Antibody edits against a Vibrio putative quinol monooxygenase

Target, the putative quinol monooxygenase from Vibrio (residues unprefixed): MSKVILQGHILVPDNDLEAVTQALVVHKELTLEEPGCIVFRVSQSSLQPNRFEVYEEFTSREAFEAHQQRVKTSE

Starting antibody Fv (H: heavy, L: light, each numbered sequentially): VH: QVQLQQSGPELVRPGVSVKISCKGSGYTFDNYFMHWVKQSHAKSLEWIGVFMVIGSLTNYNQKFKGRATMTVDKSSSTAYMELARLTSEDSAIYYCARKPEDWESLTIFAYWGQGTSVTVSS VL: DIVLTQSPASLAVSLGQRATISCRASESVSYDGLNLFNWFQQKPGQPPKLLISAASILQSGVPARFIGSGSGTDFSLNIHPVEEDDTAMYFCQQKVNKLVTFGGGTKLEIK

The two are predicted to dock like this:
């Protein structure tokens, strides 16, 4: 099975920043619990507080698709 | 109200299998992880594994891999854990446990079944 | 596997005093700024109950006299003042690297 690697960033409007930061704690815990998740890192830029760097690794495309489905249904 | 109802006590001989059920109610079953935990006579806790219902993905504690099998039946909202080739060391209470709803997301392993006692005797 | 060592194995505390339970991990249980570390209470005949998540986040319905602290490898649960209802087993748990392990437990009795 081919590992899936994703890297990028998200930009959060300033008035959403506190709510998104709190939601990320739960999102990280749930994602790290997924059997198919190898790495899930989200870090806030110290220079640009509304920017979050994201790095993810999943064991397979099927694992990544399961993750996407879980995130979609939990919102 | 979330409830996890487990099957009743099992008394079995060494070498056979046991299959424990855990029926969930009061939540959307498909959106959750189901964990299984063993609590032995000395009250020590051992994690068996986790089943992610979306995608039917599993992760097992290596100690139980090859002997424990976790499955789900979505139509009845029931999770199962089958443990094969039982020995006296498998005599324990077995729990299912799941994570809360998203709006109660600060709790992890928040809902536990009542436990299923398994006794392996020769 | 990450080994969690709890101390003491049992402790008896007078009503109204402070109980301190320690849990040491063989490796860091921090991941990406998050302590993947929980405290559970288990009363006789009941399943475990989650008290504290992420080392210090108090769960809904748990009294503020329960205080979790620590990071990395060293964690503690403080209960002050202790009440009769606190008689139970207490377990620490970590879940770094998808391998959940528990501490050996601490029995708390109120004198």
């Amino acid at each position: 099975m081919s590992k899936v690697i994703l890297q990028g960033h998200i930009l959060v409007p300033d008035n959403d920043l506190e709510a998104v930061t709190q939601a990320l704690v739960v999102h990280k815990e749930l994602t790290l619990e997924e059997p198919g998740c190898i790495v899930f890192r989200v870090s806030q830029s110290s220079l640009q507080p509304n920017r979050f760097e994201v790095y993810e690794e999943f064991t397979s495309r099927e694992a990544f698709e399961a993750h996407q489905q879980r995130v979609k249904t939990s919102e | 109200q979330v409830q996890l109802q487990q099957s009743g006590p099992e008394l079995v001989r060494p070498g056979v299998s046991v299959k424990i059920s855990c029926k969930g109610s009061g939540y959307t079953f498909d959106n959750y992880f189901m964990h299984w935990v063993k609590q032995s006579h000395a009250k020590s806790l051992e994690w068996i594994g986790v089943f992610m219902v979306i995608g039917s993905l599993t992760n097992y504690n290596q100690k139980f891999k090859g002997r424990a099998t976790m499955t789900v039946d979505k139509s009845s909202s029931t999770a199962y854990m089958e443990l094969a080739r039982l020995t006296s060391e498998d005599s324990a209470i077995y729990y299912c446990a799941r994570k809360p709803e998203d709006w109660e997301s600060l709790t992890i392993f928040a809902y536990w079944g009542q436990g299923t006692s398994v006794t392996v005797s020769s | 596997d990450i080994v969690l060592t709890q101390s003491p194995a049992s402790l008896a505390v007078s009503l109204g005093q402070r109980a301190t339970i320690s849990c040491r991990a063989s490796e860091s249980v921090s991941y990406d700024g998050l302590n993947l570390f929980n405290w559970f209470q288990q009363k006789p005949g009941q399943p475990p109950k989650l008290l504290i998540s992420a080392a210090s986040i108090l769960q809904s319905g748990v009294p503020a006299r329960f205080i979790g602290s620590g990071s990395g490898t060293d964690f503690s649960l403080n209960i002050h003042p202790v009440e009769e209802d606190d008689t139970a087993m207490y377990f620490c748990q970590q879940k770094v690297n998808k391998l959940v392990t528990f501490g050996g437990g601490t029995k708390l009795e109120i004198k």

Nothing was measured in a lab: every structure and effect here is a computed prediction.

What does changing H: phenylalanine 33 to aspartate do? It is predicted to destabilize the complex greatly. The ring lay against the target's Glu33, Glu34 and Arg70. Aspartate forms a salt bridge with Arg70 but gives up that packing, and L:Lys98 loses two hydrogen bonds to the target's backbone. A negative charge beside two glutamates is probably unwelcome.

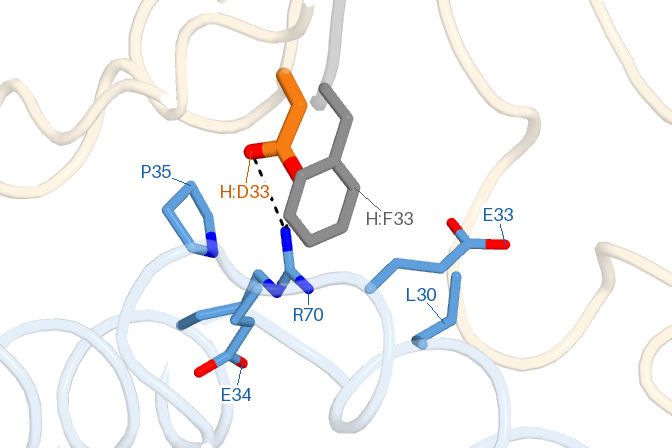
H: phenylalanine 33 to aspartate near Glu33, Glu34 and Arg70, with the old side chain gray, the new one orange and target residues blue. Here and below, any dashes link polar atoms that lie close in one sampled model; some don't hold up in repeat predictions, and the text doesn't count them.

How does H: leucine 57 to lysine fare? The modelled interaction gets much weaker. Leucine rested on Pro35 and Ala63, a nonpolar patch that plausibly suits a charged side chain poorly. The variant's placement is too uncertain to show what lysine touches.

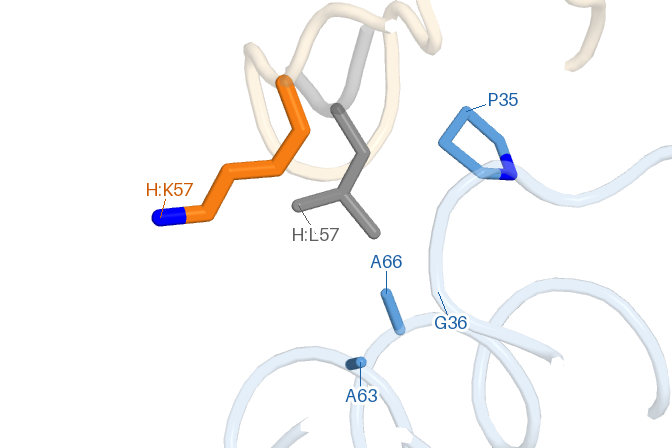
H: leucine 57 to lysine near Pro35 and Ala63, with the variant overlaid on the earlier design's pose.

What about H: phenylalanine 33 to tyrosine with H: threonine 58 to proline? The pair is predicted to destabilize the complex. Tyrosine keeps the ring's contacts and adds hydrogen bonds to Arg70 and the Leu30 backbone, while H:Lys99 loses contact with Leu30. Proline, like threonine, only grazes Pro35. Burying a hydroxyl or stiffening the backbone could be the cost, but the edits cannot be separated.

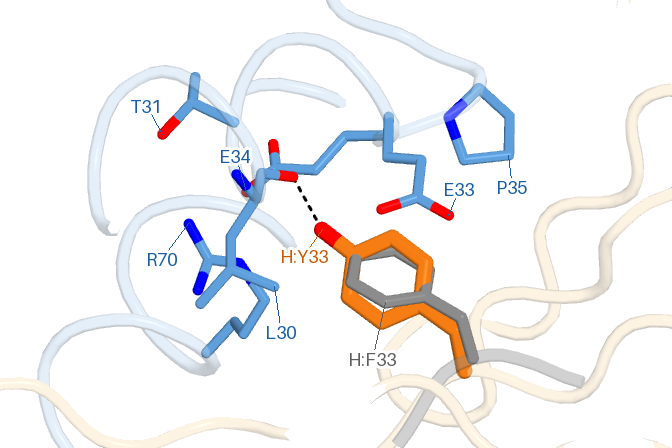
H: phenylalanine 33 to tyrosine beside Leu30, Glu33, Glu34 and Arg70.

What follows from L: leucine 99 to glutamine? The modelled interaction gets stronger, and this variant becomes the current lead. Neither side chain makes lasting contact with the target, so contacts do not explain the gain. An indirect effect on the loop carrying L:Lys98 is possible.

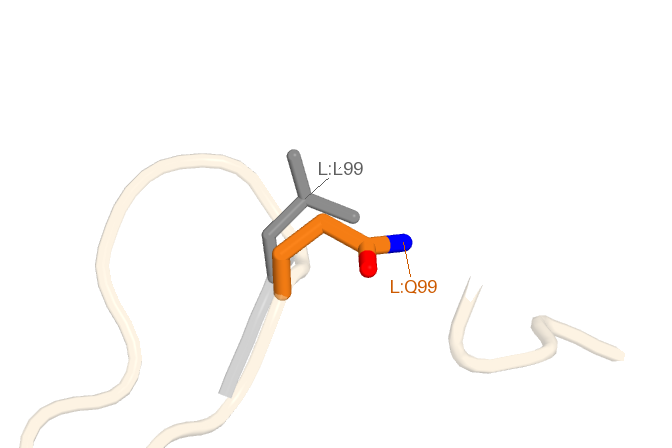
L: leucine 99 to glutamine, with no target residue near enough to draw.

How do H: asparagine 31 to aspartate and L: lysine 98 to isoleucine work together? They are predicted to destabilize the complex sharply. Lysine donated hydrogen bonds to the backbone of Leu32, Glu34 and Cys37. Isoleucine's side chain cannot, and merely leans on Glu33. Aspartate also loosens asparagine's contact with Thr73. The lost bonds are a likely cause, though neither edit is tested alone.

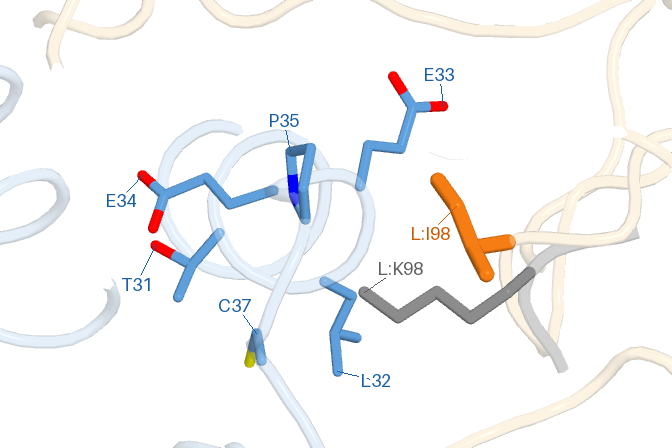
L: lysine 98 to isoleucine near Leu32, Glu33, Glu34 and Cys37.

And L: lysine 95 to tyrosine with L: lysine 98 to arginine? The modelled interaction becomes far weaker. Tyrosine replaces a salt bridge to Glu29 with a hydrogen bond and packing. Arginine stays positive, but bonds to the Pro35 backbone instead of lysine's partners, suggesting that its broader tip fits that site differently. Either edit could be responsible.

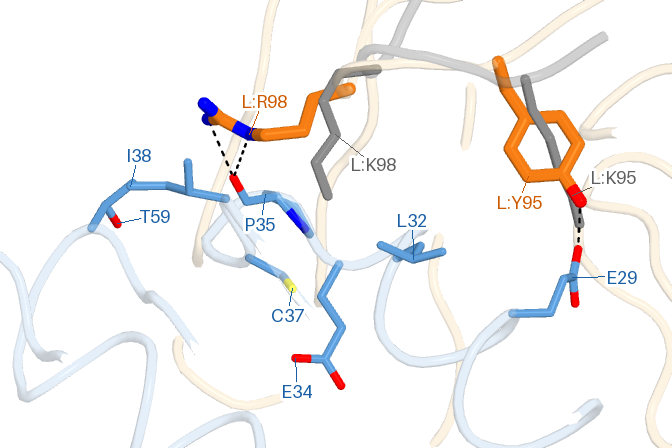
L: lysine 95 to tyrosine and L: lysine 98 to arginine near Glu29, Pro35 and Cys37.

What happens with H: phenylalanine 33 to leucine? Predicted stability is about unchanged, so the current lead stays. Leucine keeps only the contact with Glu33, while H:Glu101 gains a salt bridge to Arg70 that may compensate. An aromatic ring seems dispensable here.

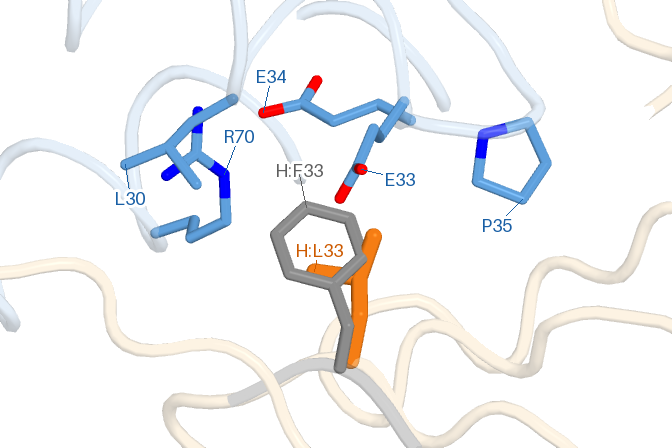
H: phenylalanine 33 to leucine near Glu33, Glu34 and Arg70.

What comes of H: threonine 58 to glutamine plus H: tryptophan 103 to serine? The modelled interaction holds roughly level, and neither edit is kept. H:Gln58 remains at the fringe of Pro35. Serine exchanges tryptophan's packing on His27 for a hydrogen bond to the Ser74 backbone, perhaps an even trade.

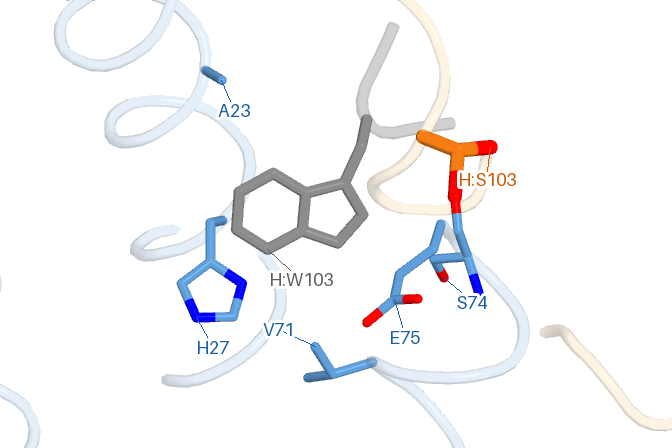
H: tryptophan 103 to serine near His27 and Ser74.

How does H: glutamate 101 to aspartate compare? It leaves the predicted stability much the same and is not carried forward. The shorter side chain no longer reaches Leu30, so that contact apparently contributes little in this design.

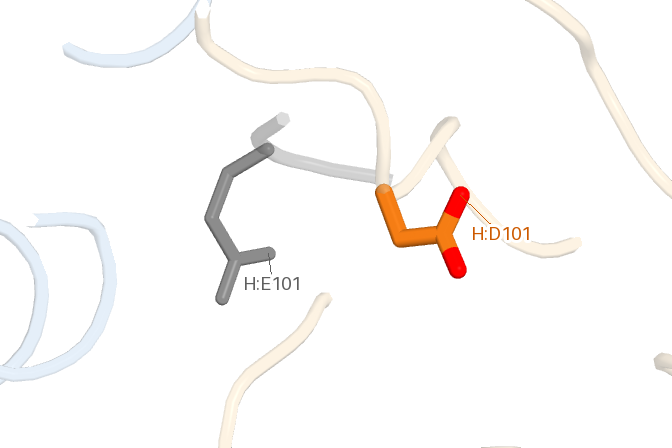
H: glutamate 101 to aspartate, with the old binder overlaid on the new pose and no target residue close enough to draw.

What about H: methionine 52 to serine alongside H: isoleucine 54 to leucine? The variant is predicted to destabilize the complex severely. Methionine spanned Glu34, Pro35, Ala66 and Arg70, whereas little serine reaches only Pro35. Leucine preserves isoleucine's contacts with Ala66, Gln69 and Arg70. That points toward the missing methionine bulk, without isolating it.

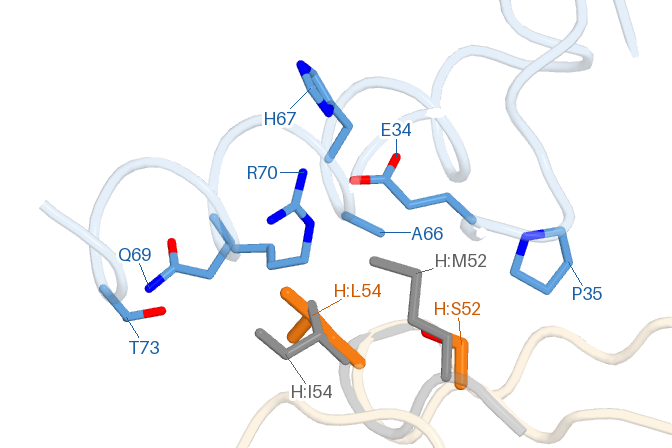
H: methionine 52 to serine and H: isoleucine 54 to leucine near Pro35, Ala66, Gln69 and Arg70.

What does H: glycine 55 to valine bring? The modelled interaction gets a great deal weaker. Valine presses on Ala66, which glycine only brushed, but H:Met52 and H:Ile54 both lose contact with Arg70. The branched side chain probably distorts the loop or props it away from the target's helix.

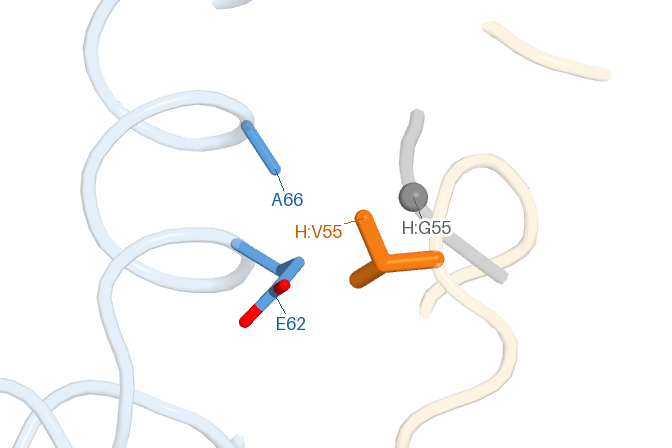
H: glycine 55 to valine near Glu62 and Ala66.

What if H: phenylalanine 33 to leucine is combined with H: proline 100 to glutamate? This is predicted to stabilize the complex, and both edits enter the current lead. Leucine sits against Leu30 and Glu33, while glutamate, like proline, hardly meets Leu30. H:Glu101 gains packing on Val26 and a salt bridge to Arg70, and H:Asn31 reaches Ser74. Leucine alone made that salt bridge too, with no benefit, so the gain seems to need H:Glu100, perhaps because removing proline lets the loop resettle.

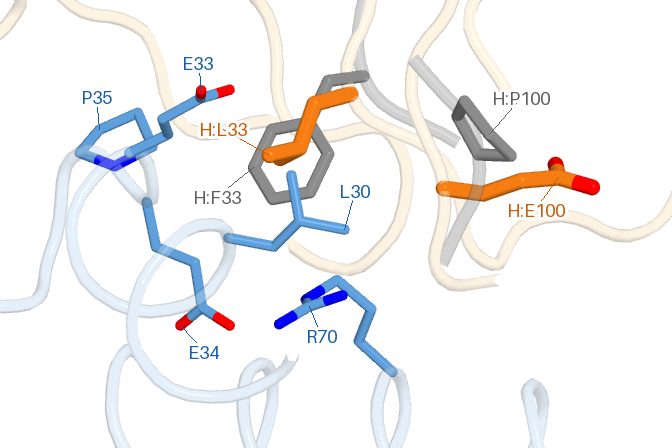
H: phenylalanine 33 to leucine and H: proline 100 to glutamate, shown with Leu30, Glu33 and Arg70.

How do H: phenylalanine 29 to isoleucine and H: phenylalanine 109 to arginine turn out? The modelled interaction gets stronger, making this the current lead. Isoleucine retains the contact with Thr73, neither residue at H:109 steadily touches the target, and H:Trp103 gains packing on Val26. The benefit may be indirect and cannot be assigned to either edit.

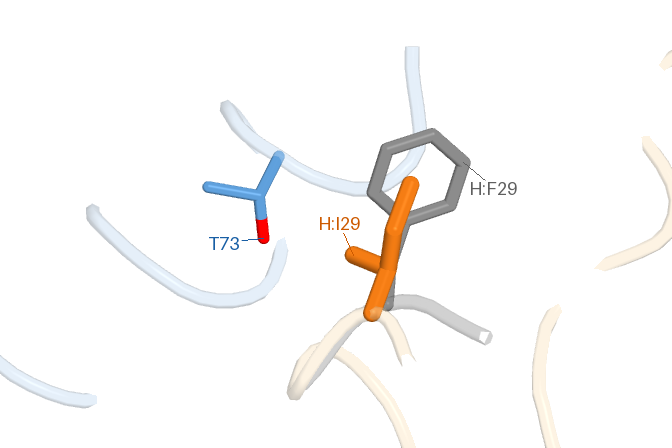
H: phenylalanine 29 to isoleucine beside Thr73.

What results from H: methionine 52 to asparagine with H: isoleucine 54 to glutamine? The pair is predicted to destabilize the complex. Asparagine only skims the surface that methionine covered. Glutamine keeps Ala66 and Gln69 but loses Arg70, and H:Trp103 slips off Val26 and Ser74. As with serine, a short polar residue at H:52 probably fills the space poorly.

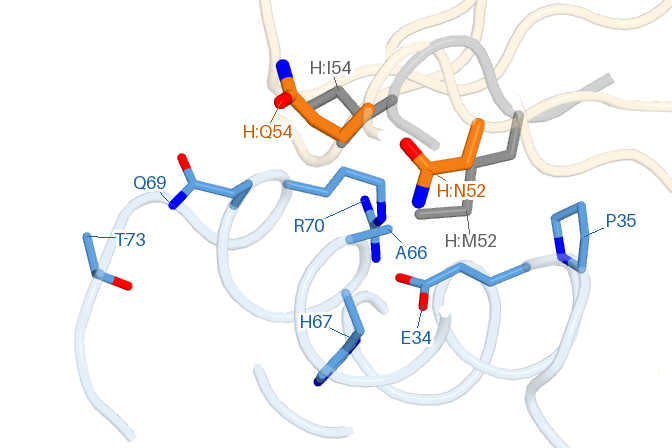
H: methionine 52 to asparagine and H: isoleucine 54 to glutamine near Pro35, Ala66, Gln69 and Arg70.

What does H: isoleucine 54 to glutamate do by itself? The modelled interaction is about as strong as before, and the current lead stands. Glutamate rests on Ala66 and Gln69 and loses Arg70, while H:Leu33 picks up Glu34 and Arg70. Such tolerance suggests that the earlier paired losses came mainly from replacing H:Met52.

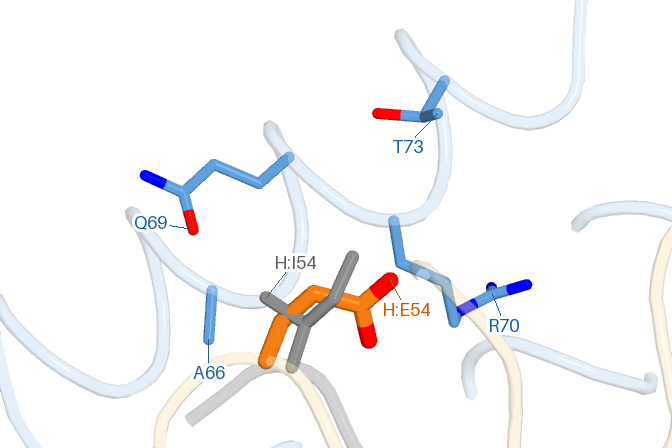
H: isoleucine 54 to glutamate near Ala66, Gln69 and Arg70.

The best design overall carries H:Ile29, H:Leu33, H:Glu100, H:Arg109 and L:Gln99. Its modelled interaction is much stronger than the starting antibody's, and its interface is predicted with confidence.

Its sequence: VH: QVQLQQSGPELVRPGVSVKISCKGSGYTIDNYLMHWVKQSHAKSLEWIGVFMVIGSLTNYNQKFKGRATMTVDKSSSTAYMELARLTSEDSAIYYCARKEEDWESLTIRAYWGQGTSVTVSS VL: DIVLTQSPASLAVSLGQRATISCRASESVSYDGLNLFNWFQQKPGQPPKLLISAASILQSGVPARFIGSGSGTDFSLNIHPVEEDDTAMYFCQQKVNKQVTFGGGTKLEIK

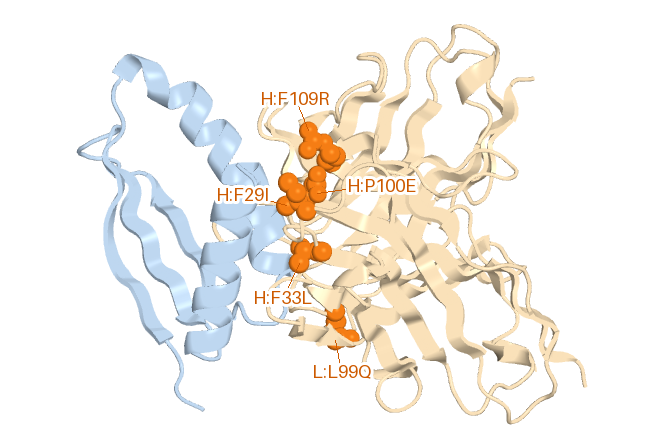
The whole final complex, with the target pale blue, the binder pale orange and side chains that differ from the start as orange spheres.

What does this target want from a binder? The predictions favor nonpolar bulk over Pro35 and the helix bearing Ala63, Ala66 and Arg70, supplied by H:Met52 and H:Leu57, with glycine at H:55. They favor leucine or phenylalanine at H:33, against Glu33. They also favor keeping the lysines: L:Lys98 for the backbone of Leu32, Glu34 and Cys37, and L:Lys95 for Glu29, though both were changed only in pairs. H:Lys99 and H:His35 bond to Glu33, and L:Asp32 pairs with Lys28, but these were never varied. H:54 appears tolerant, and edits with little direct contact can help.

The predictions argue against aspartate at H:33, lysine at H:57, valine at H:55 and short polar residues at H:52. A new hydrogen bond or salt bridge does not by itself promise a stronger modelled interaction.